Q: The target is a GIY-YIG nuclease family protein from Betaproteobacteria: MDTGSYYVFGLGSGADDLHYIGWTEKSPGREPQQIYSDLAGSGRDDVARWVTQALDSGAIDIFEIETARSAEDARECAQFWGEYYRWLGLEVKAVLC

The starting antibody Fv, with heavy (HC) and light (LC) chains each numbered sequentially, is: VH: QVQLQESGPGLVKPSETLSLTCTVSGFSVKDAILHWVRQAPGKGLEWLGVIDRDGDTYYNTPFTSRLTISVDTSKNQFSLKLSSVTAADTAVYYCAHEVPLGTDHWGQGTLVTVSS VL: EIVLTQSPDFQSVTPKEKVTITCRASQSIYKALHWYQQKPDQSPKLLIFKASLLASGIPSRFSGSGSGTDFTLTINSLEAEDAATYYCQQGRSKRSTFGQGTKLEIK

Here is the predicted structure of the unmutated complex.
């Protein structure tokens, strides 16, 4: 089991635009550009395209939602917040595992 | 500017139905999550229920047989009905709007007294 | 179902002191916890949402922390107007609950 820190993050382009929820081992507050680079270079074409376009336009924002102590806990946490924000009316396009 | 205002009769007789309206401005009720909360004099906050954007309702368990929360989109209003009231239902009643990524909004509250 | 237990129930405090109030959930609620301040004859006022985010217009002396089951509201330098009752509320479940309240009084 991993004992490092896992960060559950929200990714979008503004206050009411929460496009993706995911998790990472990098701090959204300290390393936002590295997280963007990881996502733009990922094997998920729709995510990579969105991040690349959002970076080009400058309309991109990432924030920490929670920390977790394992990848499994981070995944479950991300799924809860995805369901919760969708219930509140945000268009969360995907929860990234 | 978001505003919520509770209204209804301040006095209700025992065994009758308490009926309240929450009139809102600054958002559409069809896009909203709205809660009802009450506070008996000198007591803590008690959550009563919620109506979601699909019109589904979730009630605090002791109230499931007596409580109805509904919405009227043409009047941009929420409603609360509590049947078969007793003195224990005397409280200030609040409506509150839950907002994603932001600050919740509360009405000023309205006192309802249940008395013979 | 989800019970929130606040501590203490009452606290008599001196201005400029640091005050902490705790809220413990009976099961994990992630960071779906909110803090409210209520003064006599007023509606509740949101202070902190999602455990640690400061609500609009709230002074920076208020802060929140915690995740899972254990949460803390902190007033870093108490002012006289902070005398009030404080409530935590969970948003994990669609059936929400409040803590029993913590009353702060000025000595």
């Amino acid at each position: 089991m991993d004992t490092g820190s896992y960060y559950v993050f929200g990714l979008g382009s503004g206050a009411d635009d929460l496009h993706y929820i995911g998790w990472t081992e990098k701090s959204p507050g300290r390393e936002p550009q590295q997280i963007y680079s990881d996502l733009a270079g990922s094997g998920r074409d729709d995510v990579a395209r969105w991040v690349t376009q959002a970076l080009d336009s400058g309309a991109i924002d990432i924030f920490e939602i929670e920390t977790a102590r394992s990848a499994e806990d981070a995944r479950e946490c991300a799924q809860f917040w995805g369901e919760y924000y969708r219930w509140l009316g945000l268009e969360v396009k995907a929860v990234l595992c | 500017q978001v505003q919520l205002q509770e209204s209804g009769p301040g006095l209700v007789k025992p065994s009758e139905t308490l009926s309240l309206t929450c009139t809102v401005s600054g958002f559409s009720v069809k896009d909203a999550i709205l809660h009802w909360v009450r506070q008996a004099p000198g007591k803590g906050l008690e959550w009563l229920g919620v109506i979601d954007r699909d019109g589904d309702t979730y009630y605090n368990t002791p109230f499931t047989s007596r409580l109805t929360i509904s919405v009227d989109t043409s009047k941009n209003q929420f409603s609360l009905k509590l049947s078969s009231v007793t003195a224990a239902d005397t409280a200030v009643y609040y409506c509150a709007h839950e907002v994603p990524l932001g600050t919740d909004h509360w009405g000023q509250g309205t006192l309802v007294t249940v008395s013979s | 179902e989800i019970v929130l237990t606040q501590s203490p129930d009452f606290q008599s405090v001196t201005p400029k002191e640091k005050v902490t109030i705790t809220c413990r959930a009976s099961q994990s609620i992630y960071k779906a916890l909110h803090w409210y301040q209520q003064k006599p004859d007023q509606s509740p006022k949101l202070l902190i949402f999602k455990a640690s985010l400061l609500a609009s217009g709230i002074p920076s002396r208020f802060s929140g922390s915690g995740s899972g089951t254990d949460f803390t509201l902190t007033i870093n330098s108490l002012e006289a107007e902070d005398a009030a009752t404080y409530y935590c509320q969970q948003g994990r479940s669609k059936r929400s609950t409040f803590g029993q309240g913590t009353k702060l009084e000025i000595k």

A: Every structure and outcome here is predicted; none is measured.

Q: LC Tyr30, in CDR-L1, rests against target Glu66, Cys77 and Phe80. What happens to binding with tryptophan in its place?

A: Predicted binding deteriorates sharply. No reliable pose emerges, so contacts cannot explain it, though the double ring may be too bulky.

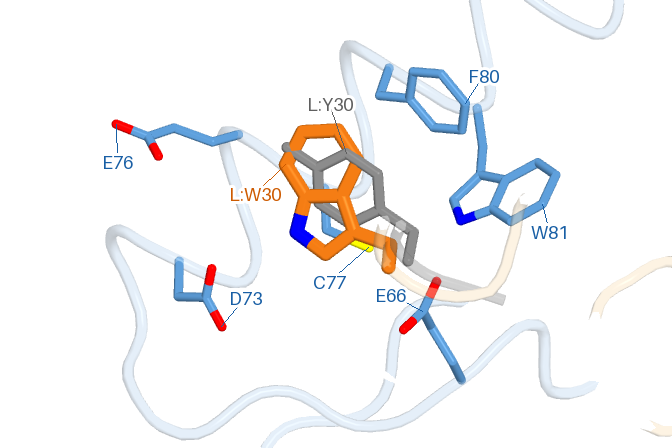
Tryptophan in place of LC Tyr30, with the old side chain gray, the new one orange and target residues, including Glu66, Cys77 and Phe80, blue. Here and below, any dashes link polar atoms that lie close in one sampled model; a bond that most other predictions lack is treated as absent in the text.

Q: LC Gly91, in CDR-L3, only grazes target Phe80 and Tyr84. Would serine there be a step backward?

A: No, a predicted step forward, and this candidate becomes the parent. Serine lies against Tyr84 and hydrogen-bonds to it, probably filling space that glycine leaves empty.

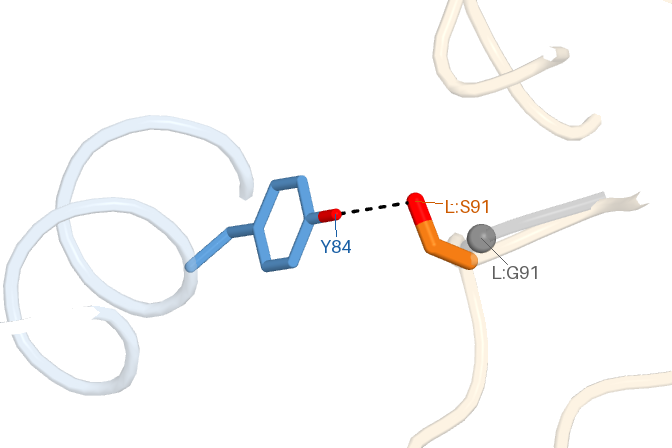
Serine in place of LC Gly91, beside target Tyr84.

Q: On this new parent, does tryptophan in place of LC Tyr30, which meets target Glu66, Cys77 and Phe80, sacrifice predicted binding strength?

A: Yes, the computed loss is large. The binder docks differently, with tryptophan hydrogen-bonding to the backbone of target Ala15 and touching Asp16, Phe63, Tyr85 and Leu90. This suggests that it fits the original site poorly.

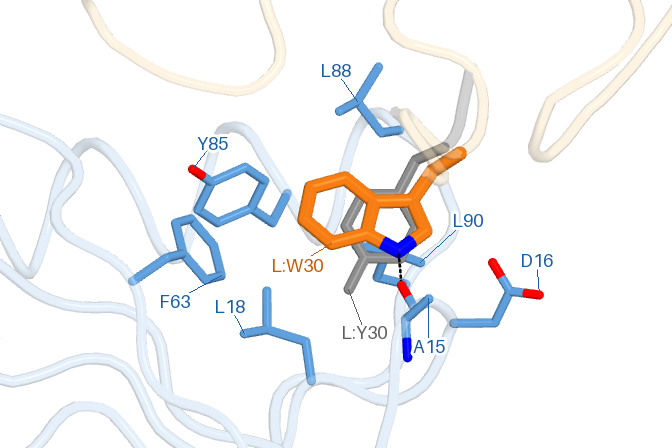
Tryptophan in place of LC Tyr30, with the parent overlaid, near target Ala15, Asp16, Phe63, Tyr85 and Leu90.

Q: HC Leu101, in CDR-H3, touches Asp16 in a target loop. Does histidine there improve recognition?

A: Yes, modelled recognition improves, and the edit is carried forward. Histidine keeps the contact and adds a hydrogen bond to Asp16. A polar ring plausibly suits a carboxylate better than leucine's hydrocarbon does.

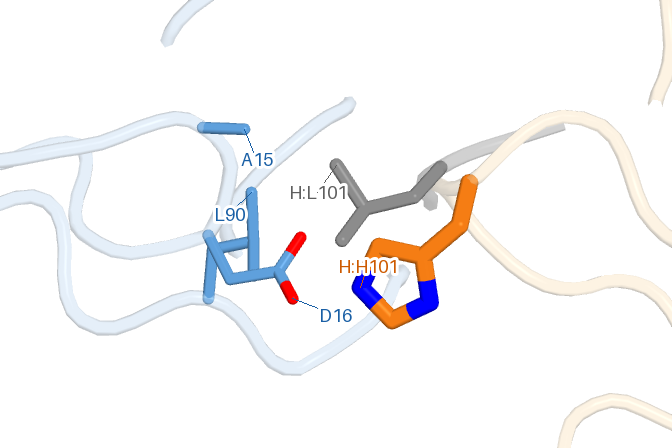
Histidine in place of HC Leu101, near target Ala15, Asp16 and Leu90.

Q: HC Arg53, in CDR-H2, hydrogen-bonds to the backbone of target Arg86 and lies against Gly89. What happens when the binder carries tyrosine there?

A: Binding is predicted to deteriorate greatly. Tyrosine finds no lasting contact and the pose shifts, parting HC Ile33 from target Leu88 and costing HC His101 its packing against target Asp16. A rigid ring may be unable to follow arginine's flexible path.

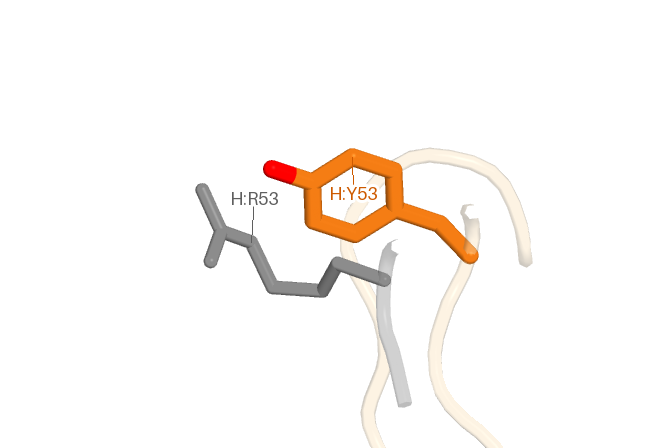
Tyrosine in place of HC Arg53, with the parent overlaid.

Q: LC Arg92, in CDR-L3, leans on target Phe80. Would tyrosine in its place set the binder back?

A: Yes, predicted binding worsens greatly. With no dependable pose the cause is unclear, but an aromatic neighbour evidently does not guarantee that another ring will fit.

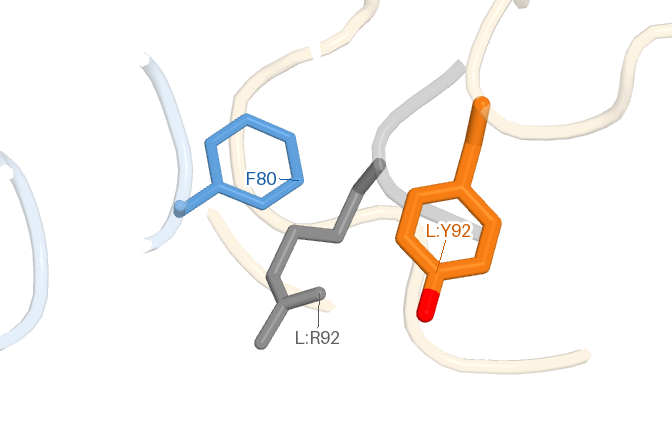
Tyrosine in place of LC Arg92, with target Phe80.

Q: LC Ser91 touches and hydrogen-bonds to target Tyr84. Does alanine there sacrifice modelled strength?

A: No, predicted strength is about preserved, though the parent keeps serine. Alanine still touches Tyr84 without the hydrogen bond, so the advantage over glycine probably owes more to packing than to the hydroxyl.

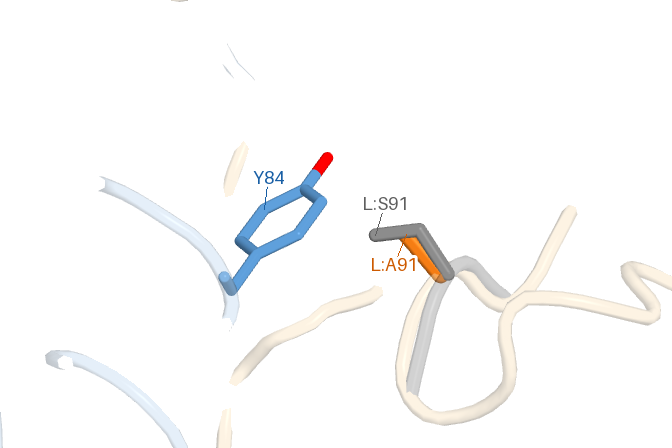
Alanine in place of LC Ser91, beside target Tyr84.

Q: HC Val99, in CDR-H3, has no consistent target contact, while LC Lys31, in CDR-L1, touches target Glu66 and bonds to it through the backbone. Do threonine in place of Val99 and serine in place of Lys31 together improve recognition?

A: Yes, computed recognition improves, and both edits join the parent. Threonine just brushes target Leu88. Serine keeps lysine's contacts and adds a hydrogen bond to Glu66, while LC Tyr30 loses its packing there and LC framework Ser67 its hydrogen bond. A short hydroxyl side chain may suit this strand glutamate, but neither edit can be credited alone.

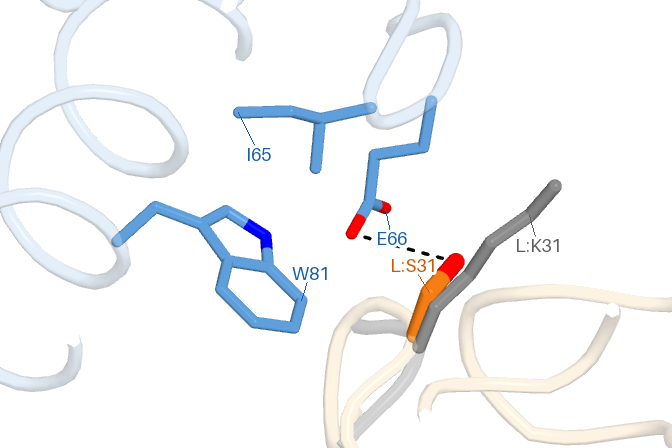
Serine in place of LC Lys31, near target Ile65, Glu66 and Trp81.

Q: LC Lys94, in CDR-L3, lies against target Trp87. What happens to binding with glycine there?

A: Predicted binding deteriorates. Glycine makes no stable contact, and LC Ala32 loses target Trp81. New contacts, from HC Glu98 to target Trp87, LC Tyr30 to target Trp81 and LC Ser67 to target Glu66, do not compensate. Lysine's long carbon chain probably helps cover the Trp87 ring.

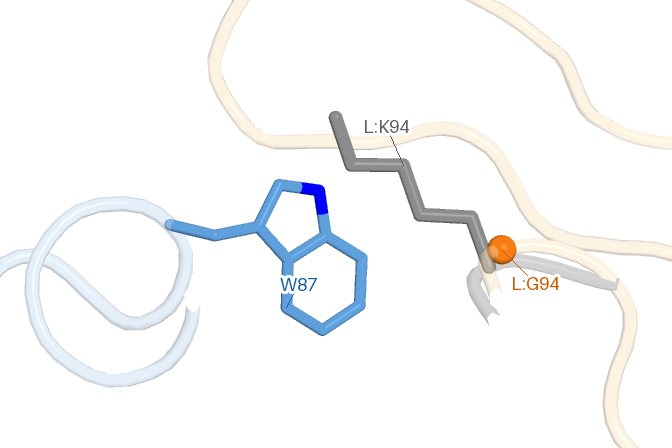
Glycine in place of LC Lys94, with target Trp87.

Q: HC Ile33, in CDR-H1, sits against target Trp87 and Leu88. Would valine be a step backward?

A: No, the prediction is more like standing still, and isoleucine stays. Valine reaches both residues, and HC Glu98 gains packing against target Tyr84. Either branched hydrophobic side chain seems sufficient.

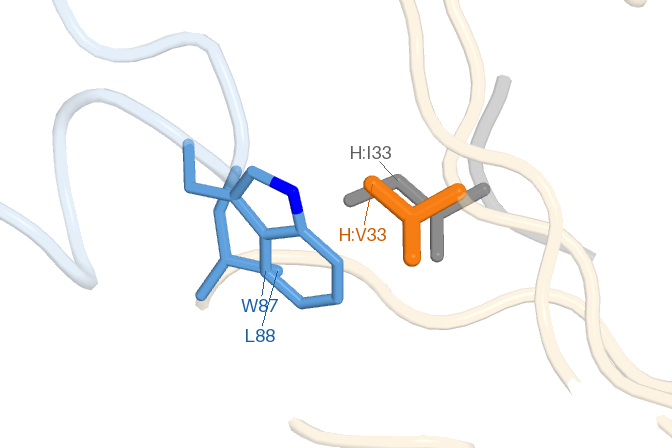
Valine in place of HC Ile33, beside target Trp87 and Leu88.

Q: In this parent, HC Arg53 touches target Gly89, and LC Tyr30 touches target Cys77 and Phe80. Does asparagine in place of Arg53, with histidine in place of Tyr30, sacrifice predicted strength?

A: Yes, strength is expected to fall. Asparagine only skims target Trp87, while histidine keeps both of tyrosine's partners. Lost reach toward Gly89 or a more polar ring against Phe80 could be responsible; the pairing leaves that open.

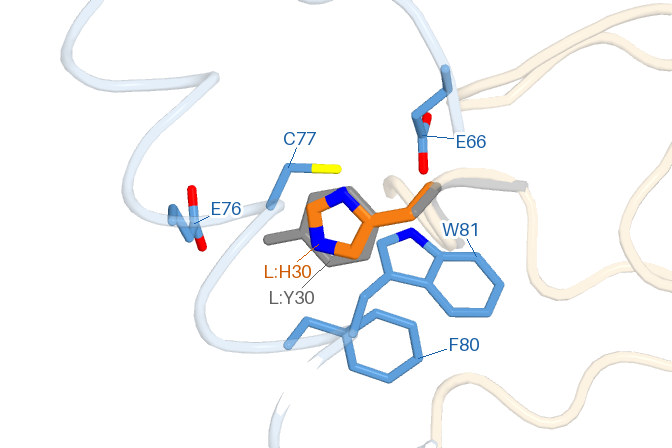
Histidine in place of LC Tyr30, near target Cys77 and Phe80.

Q: HC Pro100, in CDR-H3, nestles against target Leu88 and Leu90. Does threonine there improve recognition when paired with serine in place of LC Tyr30, the neighbour of target Cys77 and Phe80?

A: No, modelled recognition worsens. Threonine retains both leucines and LC Ser67 regains its bond to target Glu66, but LC Ser30 reaches only Phe80. Losing the aromatic surface may matter, as may losing proline's rigidity.

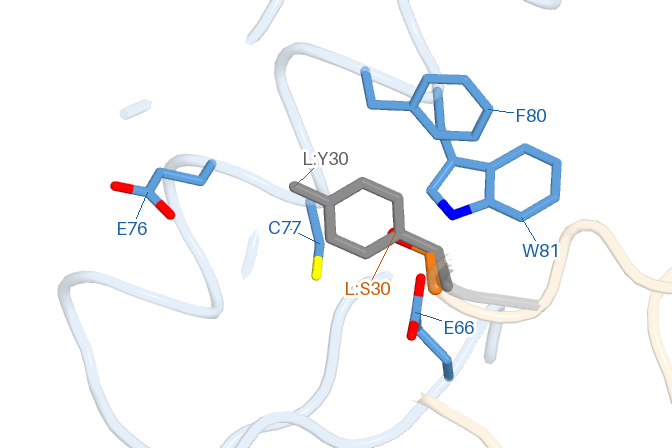
Serine in place of LC Tyr30, with target Cys77 and Phe80.

Q: What happens with phenylalanine alone in place of LC Tyr30, against target Cys77 and Phe80?

A: Binding is predicted to stay about level, and the parent keeps tyrosine. Phenylalanine holds both contacts and also meets target Glu76, suggesting that the ring matters more than its hydroxyl.

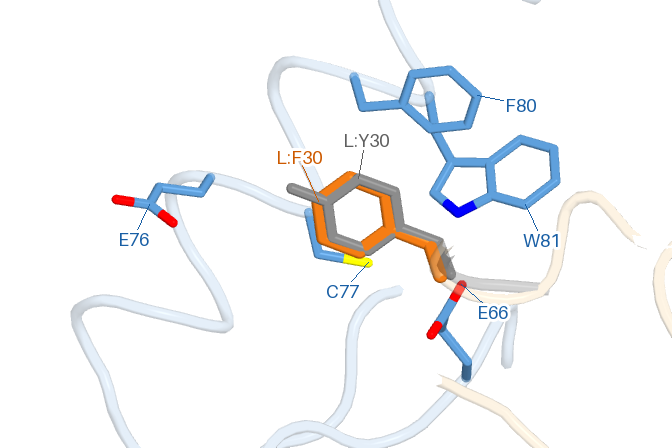
Phenylalanine in place of LC Tyr30, near target Glu76, Cys77 and Phe80.

Q: Would glutamate in place of LC Ser91, which touches and bonds to target Tyr84, be a step backward?

A: No, predicted binding hardly moves, and serine stays. Glutamate makes both kinds of contact. LC His34 gains a hydrogen bond to Tyr84 as HC Glu98 loses its own, and LC Ala32 leaves target Trp81. These changes may roughly cancel.

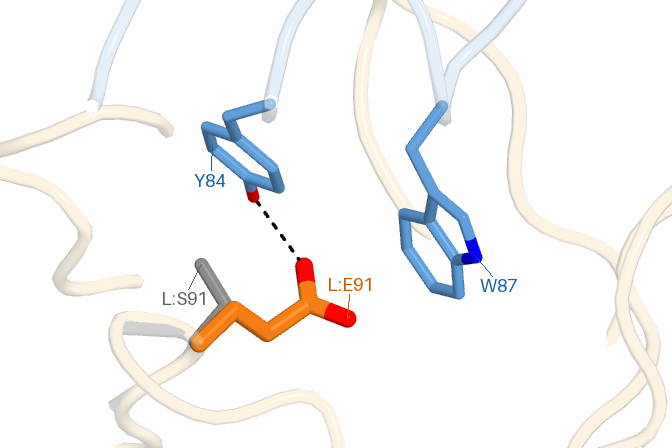
Glutamate in place of LC Ser91, near target Tyr84 and Trp87.

Q: HC Asp52, in CDR-H2, and LC Lys94 both touch target Trp87, and the aspartate hydrogen-bonds to it. Does phenylalanine in place of Asp52, with isoleucine in place of Lys94, sacrifice computed strength?

A: Yes, predicted strength drops steeply, and no trustworthy pose remains to show why. Phenylalanine cannot replace aspartate's hydrogen bond, and either new side chain might crowd Trp87, but their effects cannot be separated.

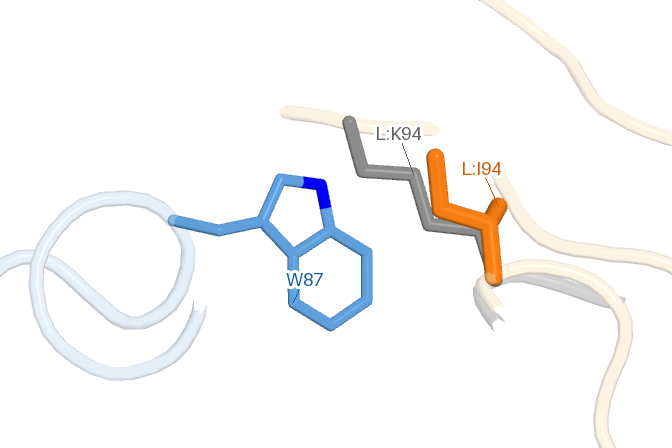
Isoleucine in place of LC Lys94, laid onto the parent's pose, with target Trp87.

Q: Which candidate ranks best overall?

A: The one with serine in place of both LC Gly91 and LC Lys31, histidine in place of HC Leu101 and threonine in place of HC Val99. Its interface is confidently modelled, and its predicted binding is far better than the starting design's.

Its sequence is: VH: QVQLQESGPGLVKPSETLSLTCTVSGFSVKDAILHWVRQAPGKGLEWLGVIDRDGDTYYNTPFTSRLTISVDTSKNQFSLKLSSVTAADTAVYYCAHETPHGTDHWGQGTLVTVSS VL: EIVLTQSPDFQSVTPKEKVTITCRASQSIYSALHWYQQKPDQSPKLLIFKASLLASGIPSRFSGSGSGTDFTLTINSLEAEDAATYYCQQSRSKRSTFGQGTKLEIK

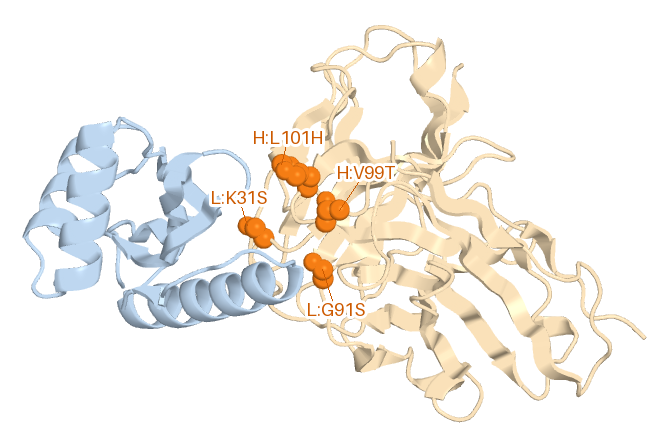
The whole final complex, with the target pale blue, the binder pale orange and side chains that differ from the start as orange spheres.

Q: What does this target want from a binder?

A: The predictions favor covering its aromatic helical surface. Target Phe80 takes a tyrosine or phenylalanine at LC 30, alongside LC Ala32 and Arg92, while LC Lys50 covers target Trp81 and Tyr85. Target Tyr84 bonds to HC Glu98 and prefers a side chain at LC 91, where serine, alanine and glutamate fare similarly.

From target Trp87 to Leu90, they favor isoleucine or valine at HC 33, with HC Val50, Asp52, Arg53 and Pro100 and LC Lys94 retained. The target's acidic residues take hydrogen-bonding partners: histidine at HC 101 for Asp16 and, less certainly, serine at LC 31 for Glu66.

They disfavor tryptophan at LC 30, tyrosine at HC 53 or LC 92, and glycine at LC 91 or 94. Paired edits also caution against shrinking LC 30 or making HC 52 and LC 94 both hydrophobic.